# Side-chain changes in a minibinder against an Asp23/Gls24 family protein

Target, an Asp23/Gls24 family envelope stress response protein from unclassified Actinomycetota: MSDPRPDAAPAGGGGVTISDNVVAKVAFKAISGIEGIHALGGTSSRALAGLRGDKATPGISVDLHEGSVDIDITMSIVFGASVPAIAEACRKAVSQQVEATTGLPVRAVNVLVTDVVFPEDQAGSPS

Starting binder, 89 residues: SSKVIDAVIEALEKLSKGGINEALEVIQNYLQEALKSPKAAKEFMKFYDKVIEKLEKEAKNIENEEPKNVLRIIIKLLKRFIKRLKKKQ

A model of the two together, with the target as the first chain:
Amino acid sequence: MSDPRPDAAPAGGGGVTISDNVVAKVAFKAISGIEGIHALGGTSSRALAGLRGDKATPGISVDLHEGSVDIDITMSIVFGASVPAIAEACRKAVSQQVEATTGLPVRAVNVLVTDVVFPEDQAGSPS
Amino acid sequence: SSKVIDAVIEALEKLSKGGINEALEVIQNYLQEALKSPKAAKEFMKFYDKVIEKLEKEAKNIENEEPKNVLRIIIKLLKRFIKRLKKKQ
């Protein structure tokens, strides 16, 4: 009697549980090329992958909701960068990459700027 | 009267409507002009103490944490900006 139950559906209905970490890592990668972002979460991004393989994605909060995703992004920006332009670029890039990678529809991408820094604070030359 | 006061008032208006990112954008736009204009920089330095006092008072009066945090960011940005102006001496 190796037959599964006759309830017709696999036990896992809705597919495998998609990890918040997976969505957060995809979102983090999606915004890495956007000009004007200084750091996520108000602190320098640091990967601890060498120690545990787990990775915190600072400033990215994921809420899985009935087969869709809400994503909140907290960041610091470089002085002079356009806040509305960064928010729109983040929304487009994150929605596109998360949906393409995970198959989950992205319902909302919310960007909150928590700090503005001058370029010389980034180890760049002030002159 | 002054452009820095006008920018602060506009930023506070954006905050009252929930425009957190928009409030910060208003301040950034003003500071970019002040960075390029000696007259605007002098005006900023002239009104700096009054602006900081007003923003700190407003931050105390706001109960909602989100606009309160935005005011703290604006205050920090203005303090960084005046230090930047002094570094050029």

The binder starts with two helices against the target. Helix 2 meets the target's Phe79–Pro84 segment and the strand residues Val111, Val113 and Val116. Helix 4 follows the target from Thr114 to Glu120, where greasy Val116 and Phe118 lie between acidic Asp115 and Glu120.

All structures and effects here are computed, not measured by experiment. Each step changes the binder and is compared with the current lead, initially the starting design.

## Step 1: p.Arg80Tyr/p.Arg84Phe

Both binder arginines lie against target Phe118. Arg80 also pairs with the target's Asp115 and hydrogen-bonds to its Val116 backbone, while Arg84 pairs with its Glu120. With aromatics in their place, predicted binding is far weaker. No reliable pose emerges, plausibly because neutral rings cannot replace the salt bridges.

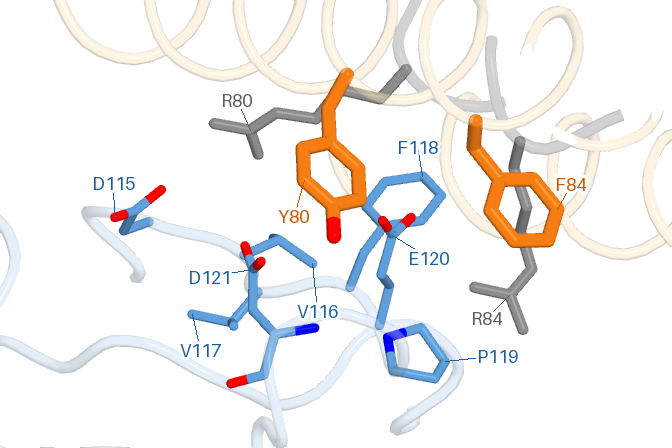
The p.Arg80Tyr/p.Arg84Phe changes near target Asp115, Phe118 and Glu120, with old side chains gray, new ones orange and target residues blue. Only one of the repeated predictions is pictured each time, with dashes for its possible hydrogen bonds; a bond that most other predictions lack is treated as absent in the text.

## Step 2: p.Ile73Trp

Binder Ile73 rests against target Thr114 and Asp115. Tryptophan here scores far below the current lead, and the complex cannot be modelled with confidence. The bulky indole probably lacks room between helix and strand.

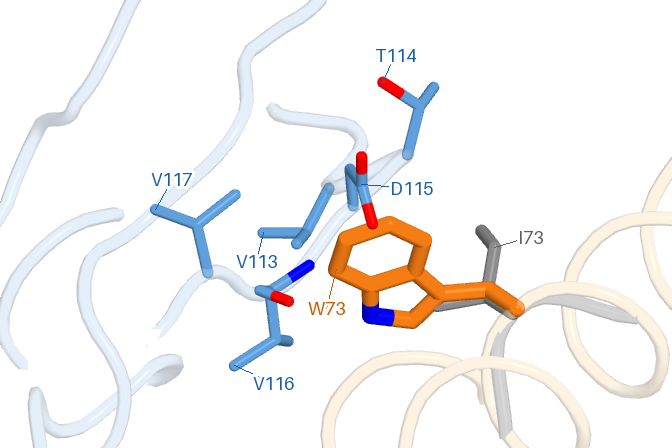
The p.Ile73Trp variant laid onto the earlier pose, beside target Val113 to Val117.

## Step 3: p.Asn21Gln/p.Leu24Ile/p.Leu77Ile

Binder Asn21 touches target Val83 and hydrogen-bonds to the Val111 backbone. The binder's Leu24 meets target Val113 and Val116, and its Leu77 meets Val116 and Phe118. These conservative changes underperform in silico. The pose is uncertain; altered reach and branching may spoil a close fit, but no single change can be blamed.

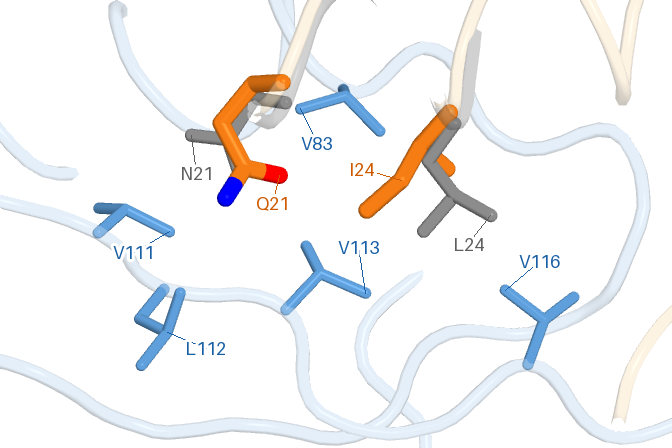
The p.Asn21Gln/p.Leu24Ile changes with target Val83, Val111, Val113 and Val116.

## Step 4: p.Glu25Asn/p.Gln32Met/p.Leu77Met

Binder Glu25 contacts target Ser82 and Pro84 and hydrogen-bonds to the Val83 backbone. The binder's Gln32 lies over target Phe79 and Gly80, and its Leu77 over Val116 and Phe118. The modelled interaction gets weaker.

Met32 keeps its predecessor's partners, but Asn25 retains only target Pro84, and Met77 only Val116. Binder Leu24 loses target Val116, while binder Gln28 gains packing against Gly80. The thinner contact overall may explain the decline.

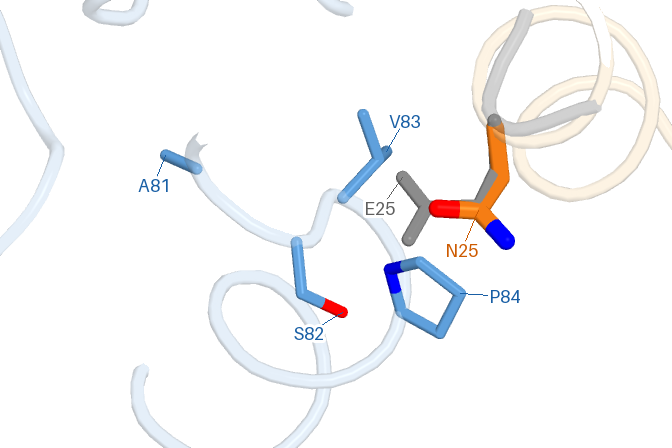
The p.Glu25Asn change beside target Ala81 to Pro84.

## Step 5: p.Glu25Phe/p.Gln32His/p.Leu77Arg

The same binder positions change, facing target Ser82–Pro84, Phe79–Gly80 and Val116/Phe118 respectively. This combination is expected to reduce affinity sharply. No dependable pose is found. A charge at 77 amid hydrophobic partners is one suspect, and the loss of hydrogen bonding at 25 is another.

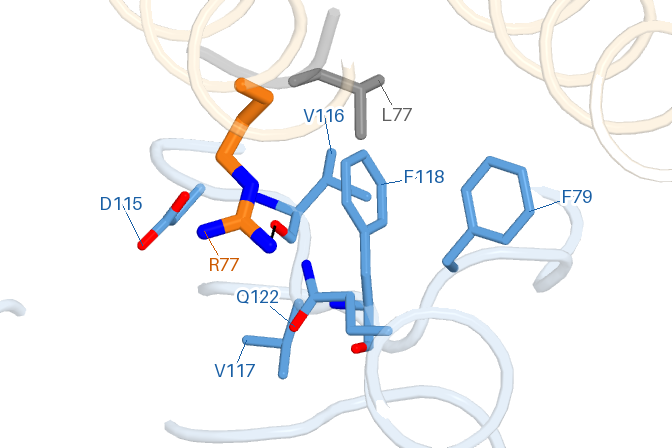
The p.Leu77Arg change near target Phe79, Val116 and Phe118.

## Step 6: p.Leu31Pro/p.Arg80Met/p.Arg84Phe

Binder Leu31 leans on target Phe79, and the arginines pair with target Asp115 and Glu120. The variant scores far below the current lead, with no trustworthy placement. Proline may disrupt helix 2, and both salt-bridging groups are gone, so either could be responsible.

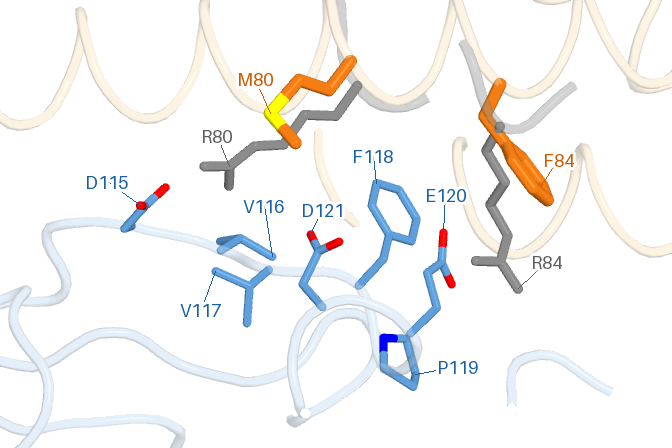
The p.Arg80Met/p.Arg84Phe changes laid onto the earlier pose, near target Asp115, Phe118 and Glu120.

## Step 7: p.Ile20Val/p.Leu24Met/p.Gln32Asn

Binder Ile20 only grazes target Leu112. The binder's Leu24 sits against target Val113 and Val116, and its Gln32 against Phe79 and Gly80. Predicted binding is much weaker. Without a credible pose the cause stays open, though reshaping position 24 could disturb its fit against the valines.

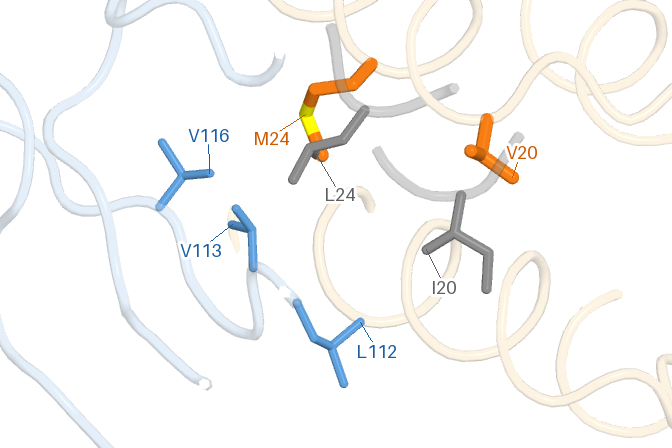
The p.Ile20Val/p.Leu24Met changes with target Leu112, Val113 and Val116.

## Step 8: p.Leu31Ile/p.Arg80Leu

Binder Leu31 contacts target Phe79, while binder Arg80 engages Asp115, Val116 and Phe118. The pair underperforms badly in silico and yields no convincing pose. Every variant lacking Arg80 has dropped steeply, suggesting that its charge and reach matter, although it never changes alone.

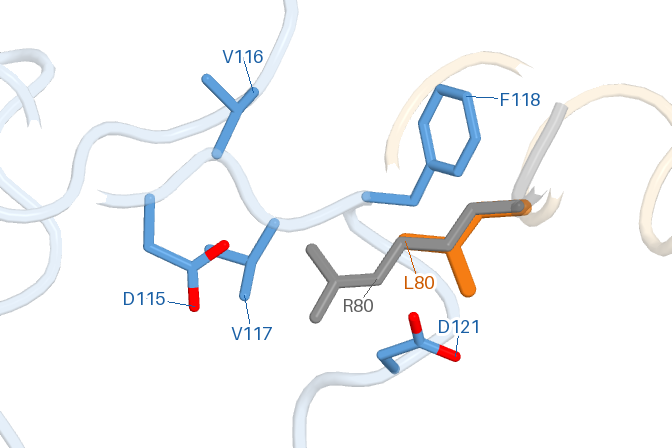
The p.Arg80Leu change near target Asp115, Val116 and Phe118.

## Step 9: p.Ile20Leu/p.Ile75Met

Binder Ile20 brushes target Leu112, and binder Ile75 has no lasting contact with the target. The modelled interaction gets stronger, and both changes enter the current lead.

Leu20 remains marginal, Met75 still lacks a steady partner, and binder Glu25 loses its packing against target Ser82. These contacts do not explain the gain; better packing within the binder is one possibility.

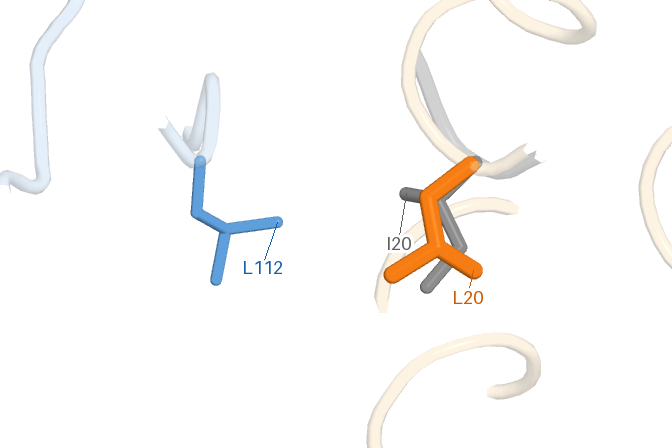
The p.Ile20Leu change beside target Leu112.

## Step 10: p.Asn69Ile

Binder Asn69, in helix 4, has no consistent target partner. Isoleucine here is expected to enhance affinity and is carried forward.

Ile69 reaches target Leu48 and Thr114. The binder's Glu65, Glu66 and Ile73 also pick up target Ala47, Leu112 and Val113 respectively. Meanwhile, binder Arg80 gives up its bonds to target Asp115 and Val116, and binder Arg84 leaves Phe118. Extending the hydrophobic interface toward the target's Leu48 loop apparently outweighs those losses.

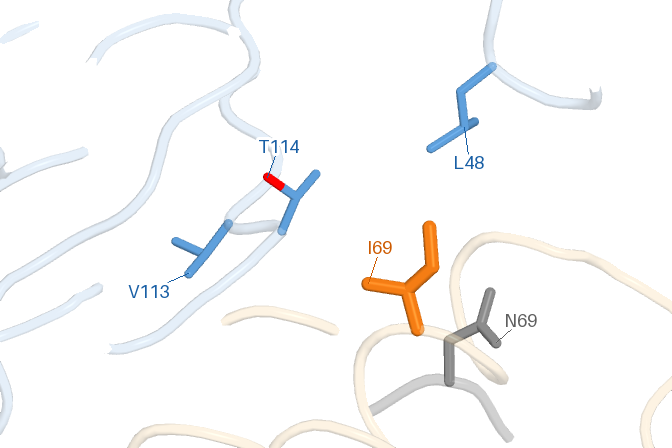
The p.Asn69Ile change with target Leu48, Val113 and Thr114.

## Step 11: p.Lys54Met/p.Glu66Lys/p.Leu77Met

Binder Lys54 makes no steady target contact. The binder's Glu66 touches target Leu112, and its Leu77 now meets Phe79, Val116 and Phe118. Predicted binding is essentially unchanged, so the current lead stays.

Met54 gains no partner, Lys66 adds target Leu48, and Met77 keeps leucine's contacts. Binder Leu24 loses target Val83 and Val116, so gains and losses may cancel.

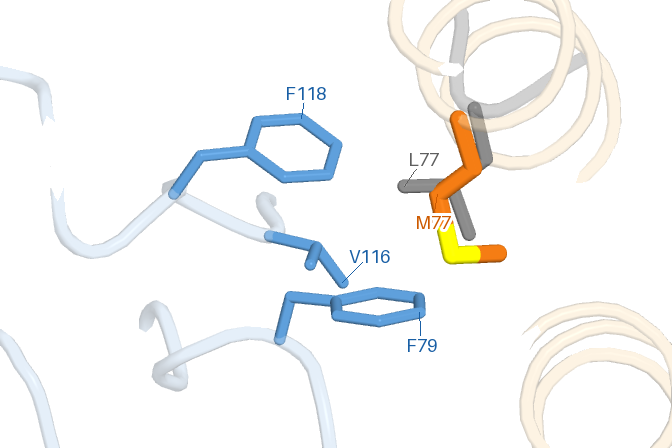
The p.Leu77Met change among target Phe79, Val116 and Phe118.

## Step 12: p.Glu25Asn

Binder Glu25 now hydrogen-bonds to target Ser82 and the Val83 backbone, and lies against Ser82 and Pro84. Asparagine scores about level with the current lead and is not adopted. It keeps the backbone bond and the Pro84 contact, suggesting that both Ser82 and the negative charge are dispensable.

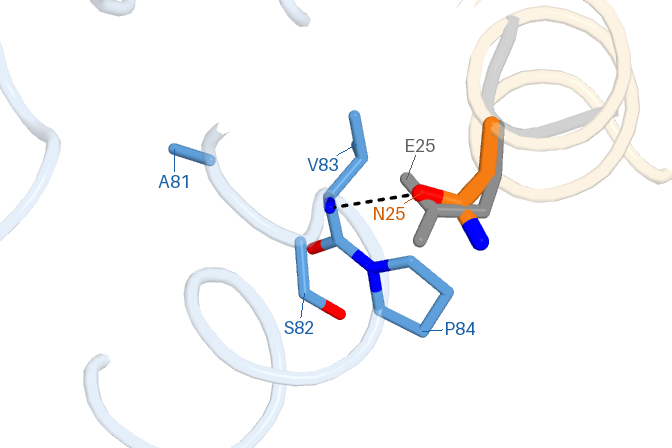
The p.Glu25Asn change next to target Ser82, Val83 and Pro84.

## Step 13: p.Asn21Gln

Binder Asn21 nestles against target Val83 and hydrogen-bonds to the Val111 backbone. Lengthening it by one methylene makes the modelled interaction far weaker.

Gln21 keeps both contacts. Elsewhere, binder Glu66 gains target Leu48, and binder Arg80 loses a salt bridge to Glu120. This hardly accounts for so large a drop; the longer amide may maintain its bond only with strain.

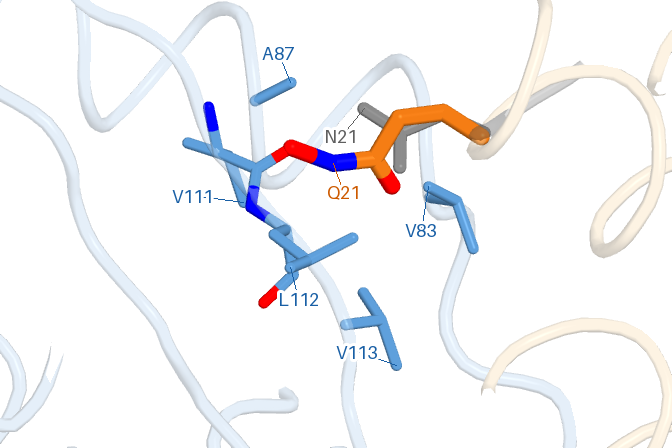
The p.Asn21Gln change with target Val83, Ala87 and Val111.

## Step 14: p.Gln28Lys/p.Leu31Tyr

Both binder residues contact target Phe79, and Gln28 also hydrogen-bonds to the backbone of Gly80 and Ala81. The variant scores far below the current lead.

Lys28 still touches target Phe79 but loses the backbone bonds. Tyr31 has no stable partner, and binder Phe81 also leaves Phe79. The grip on this loop seems to loosen, though the two changes cannot be separated.

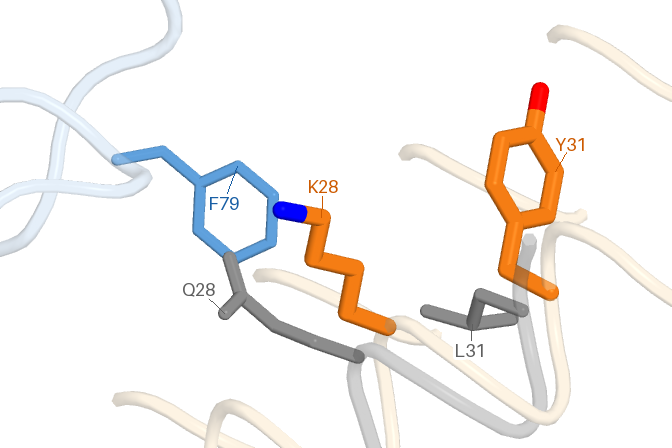
The p.Gln28Lys/p.Leu31Tyr changes near target Phe79, with the old binder laid onto the new pose.

## Step 15: p.Glu56Lys/p.Glu66Lys/p.Val70Thr

Binder Glu66 touches target Leu112, whereas binder Glu56 and Val70 have no persistent target contacts. The trio outperforms the current lead in silico and is kept.

Lys66 spans target Leu48 and Leu112, presumably with its aliphatic stem; Lys56 and Thr70 gain no partners. Added positive charge might suit this acidic target. However, Lys66 also reaches Leu48 in step 11 without a net gain, so it cannot take sole credit.

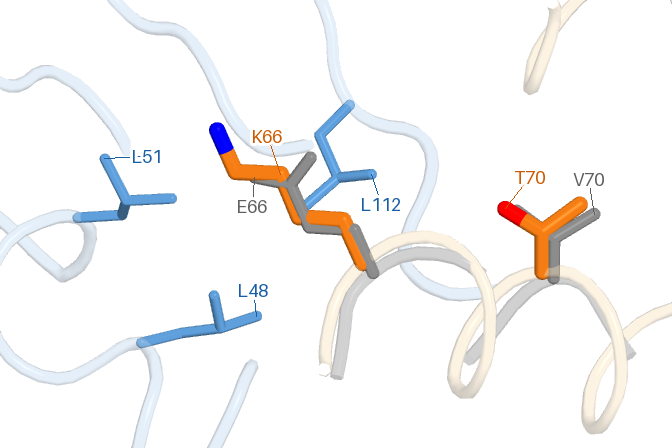
The p.Glu66Lys/p.Val70Thr changes with target Leu48, Leu51 and Leu112.

## Step 16: p.Glu25Asn/p.Leu77Val

Binder Glu25 hydrogen-bonds to the target's Val83 backbone and touches Pro84, while binder Leu77 contacts Phe79, Val116 and Phe118. Predicted binding is weaker.

Asn25 preserves its contacts and adds packing against target Val83. Val77 reaches only Val116, and binder Ile73 loses target Val113, Asp115 and Val116. Since Asn25 alone is neutral in step 12, the shorter valine is the likelier cause.

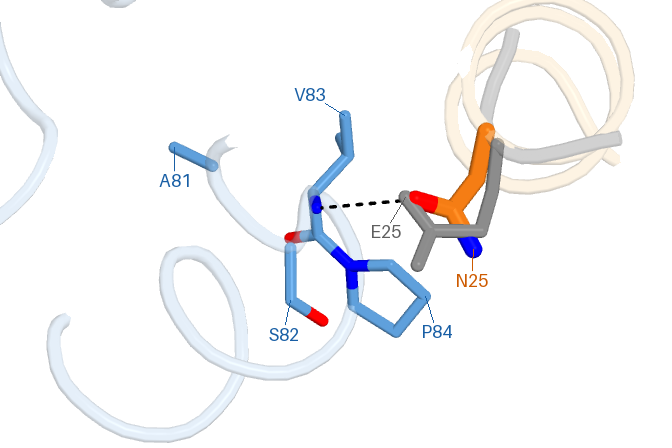
The p.Glu25Asn change alongside target Ala81 to Pro84.

## Step 17: p.Glu65Pro

Binder Glu65 hydrogen-bonds to target Ser45 and rests against Ala47. Proline here is expected to reduce affinity.

Pro65 keeps Ala47 but cannot make the hydrogen bond. Binder Ile73 loses target Val113 and Val116, and binder Lys76 loses its bond to the Val116 backbone. Binder Arg80 regains target Asp115 and Val116, and binder Leu35 reaches Phe79, apparently without compensating. The rigid ring may shift how helix 4 sits.

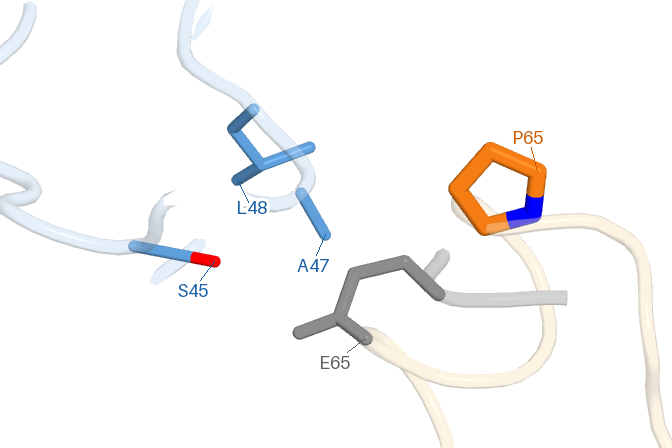
The p.Glu65Pro change with target Ser45, Ala47 and Leu48.

## Step 18: p.Asn21Lys

Binder Asn21 again starts against target Val83, bonded to the Val111 backbone. With lysine, the modelled interaction gets much weaker.

Lys21 touches target Val83 and Ala87 but loses the backbone bond. Binder Ile73 slips off target Val113 and Val116, and binder Lys76 off the Val116 backbone, while binder Glu25 and Arg80 recover target Ser82 and Asp115 respectively. Together with glutamine's result, this suggests a site fitted to a short side chain.

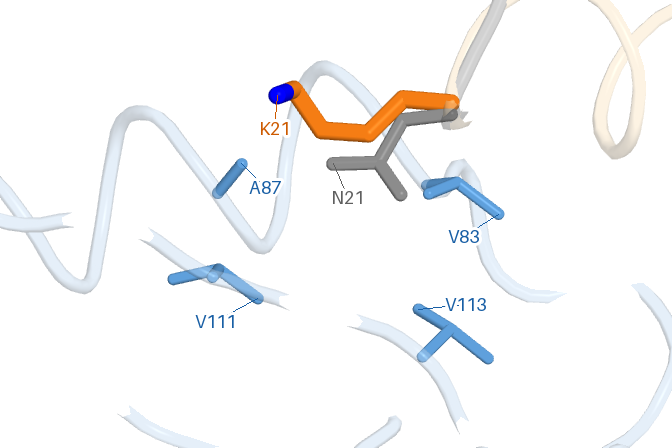
The p.Asn21Lys change near target Val83, Ala87 and Val111.

## Step 19: p.Gln28Ile/p.Leu77Val/p.Lys87Ala

Binder Gln28 touches target Phe79 and hydrogen-bonds to the Gly80 and Ala81 backbone. Binder Leu77 meets target Phe79, Val116 and Phe118, and binder Lys87 has no regular partner. The variant underperforms in silico.

Ile28 lies against target Phe79 and Gly80 without hydrogen bonds, Val77 misses Phe118, and Ala87 stays uninvolved. Binder Gln32 gains target Gly80, but the binder's Ile73, Lys76 and Phe81 lose Val113, the Val116 backbone and Phe118 respectively. Lost loop bonds and thinner packing may both contribute.

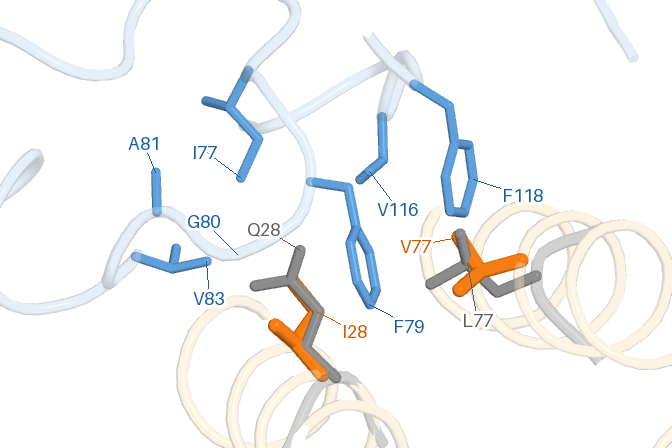
The p.Gln28Ile/p.Leu77Val changes with target Phe79, Gly80, Ala81, Val116 and Phe118.

## The resulting design

The best design comes from step 15 and carries p.Ile20Leu/p.Glu56Lys/p.Glu66Lys/p.Asn69Ile/p.Val70Thr/p.Ile75Met. Its predicted binding is far stronger than the starting design's, and its interface is modelled with confidence.

Final binder: SSKVIDAVIEALEKLSKGGLNEALEVIQNYLQEALKSPKAAKEFMKFYDKVIEKLKKEAKNIENEKPKITLRIIMKLLKRFIKRLKKKQ

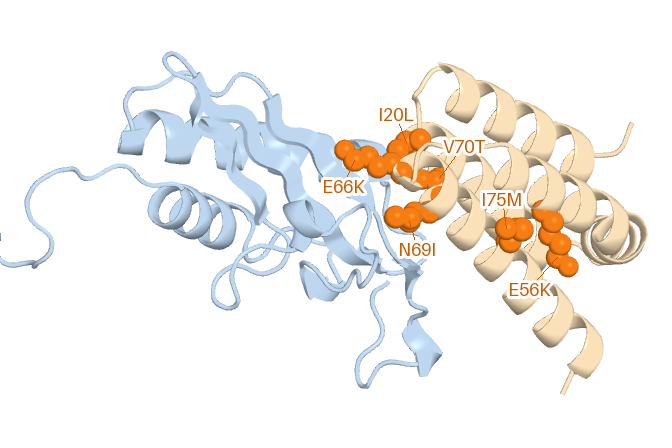
The whole final complex, with the target pale blue, the binder pale orange and side chains that differ from the start as orange spheres.

## What this target wants from a binder

The predictions favor hydrophobic coverage of the target's Phe79, Val83, Val113, Val116 and Phe118, supplied by binder Leu24, Leu31, Ile73, Leu77 and Phe81. Extending it to target Leu48 with binder Ile69 gives the only gain traced to a single change. Binder Lys66 adds to that patch, though its own benefit is uncertain.

They also favor polar side chains matched to the target's backbone: binder Asn21 for Val111, Gln28 for Gly80 and Ala81, and glutamate or asparagine at 25 for Val83. Binder Glu65 adds a bond to target Ser45. Long basic residues appear to suit the acidic edge, where binder Lys76 pairs with target Asp115, Arg80 with Glu120 and Asp121, and Arg84 with Glu120.

The models argue against longer side chains at binder position 21, tryptophan at 73 and proline at 65. On evidence from combined changes only, they also disfavor shortening Leu77, replacing Gln28 or trading the two arginines for uncharged residues.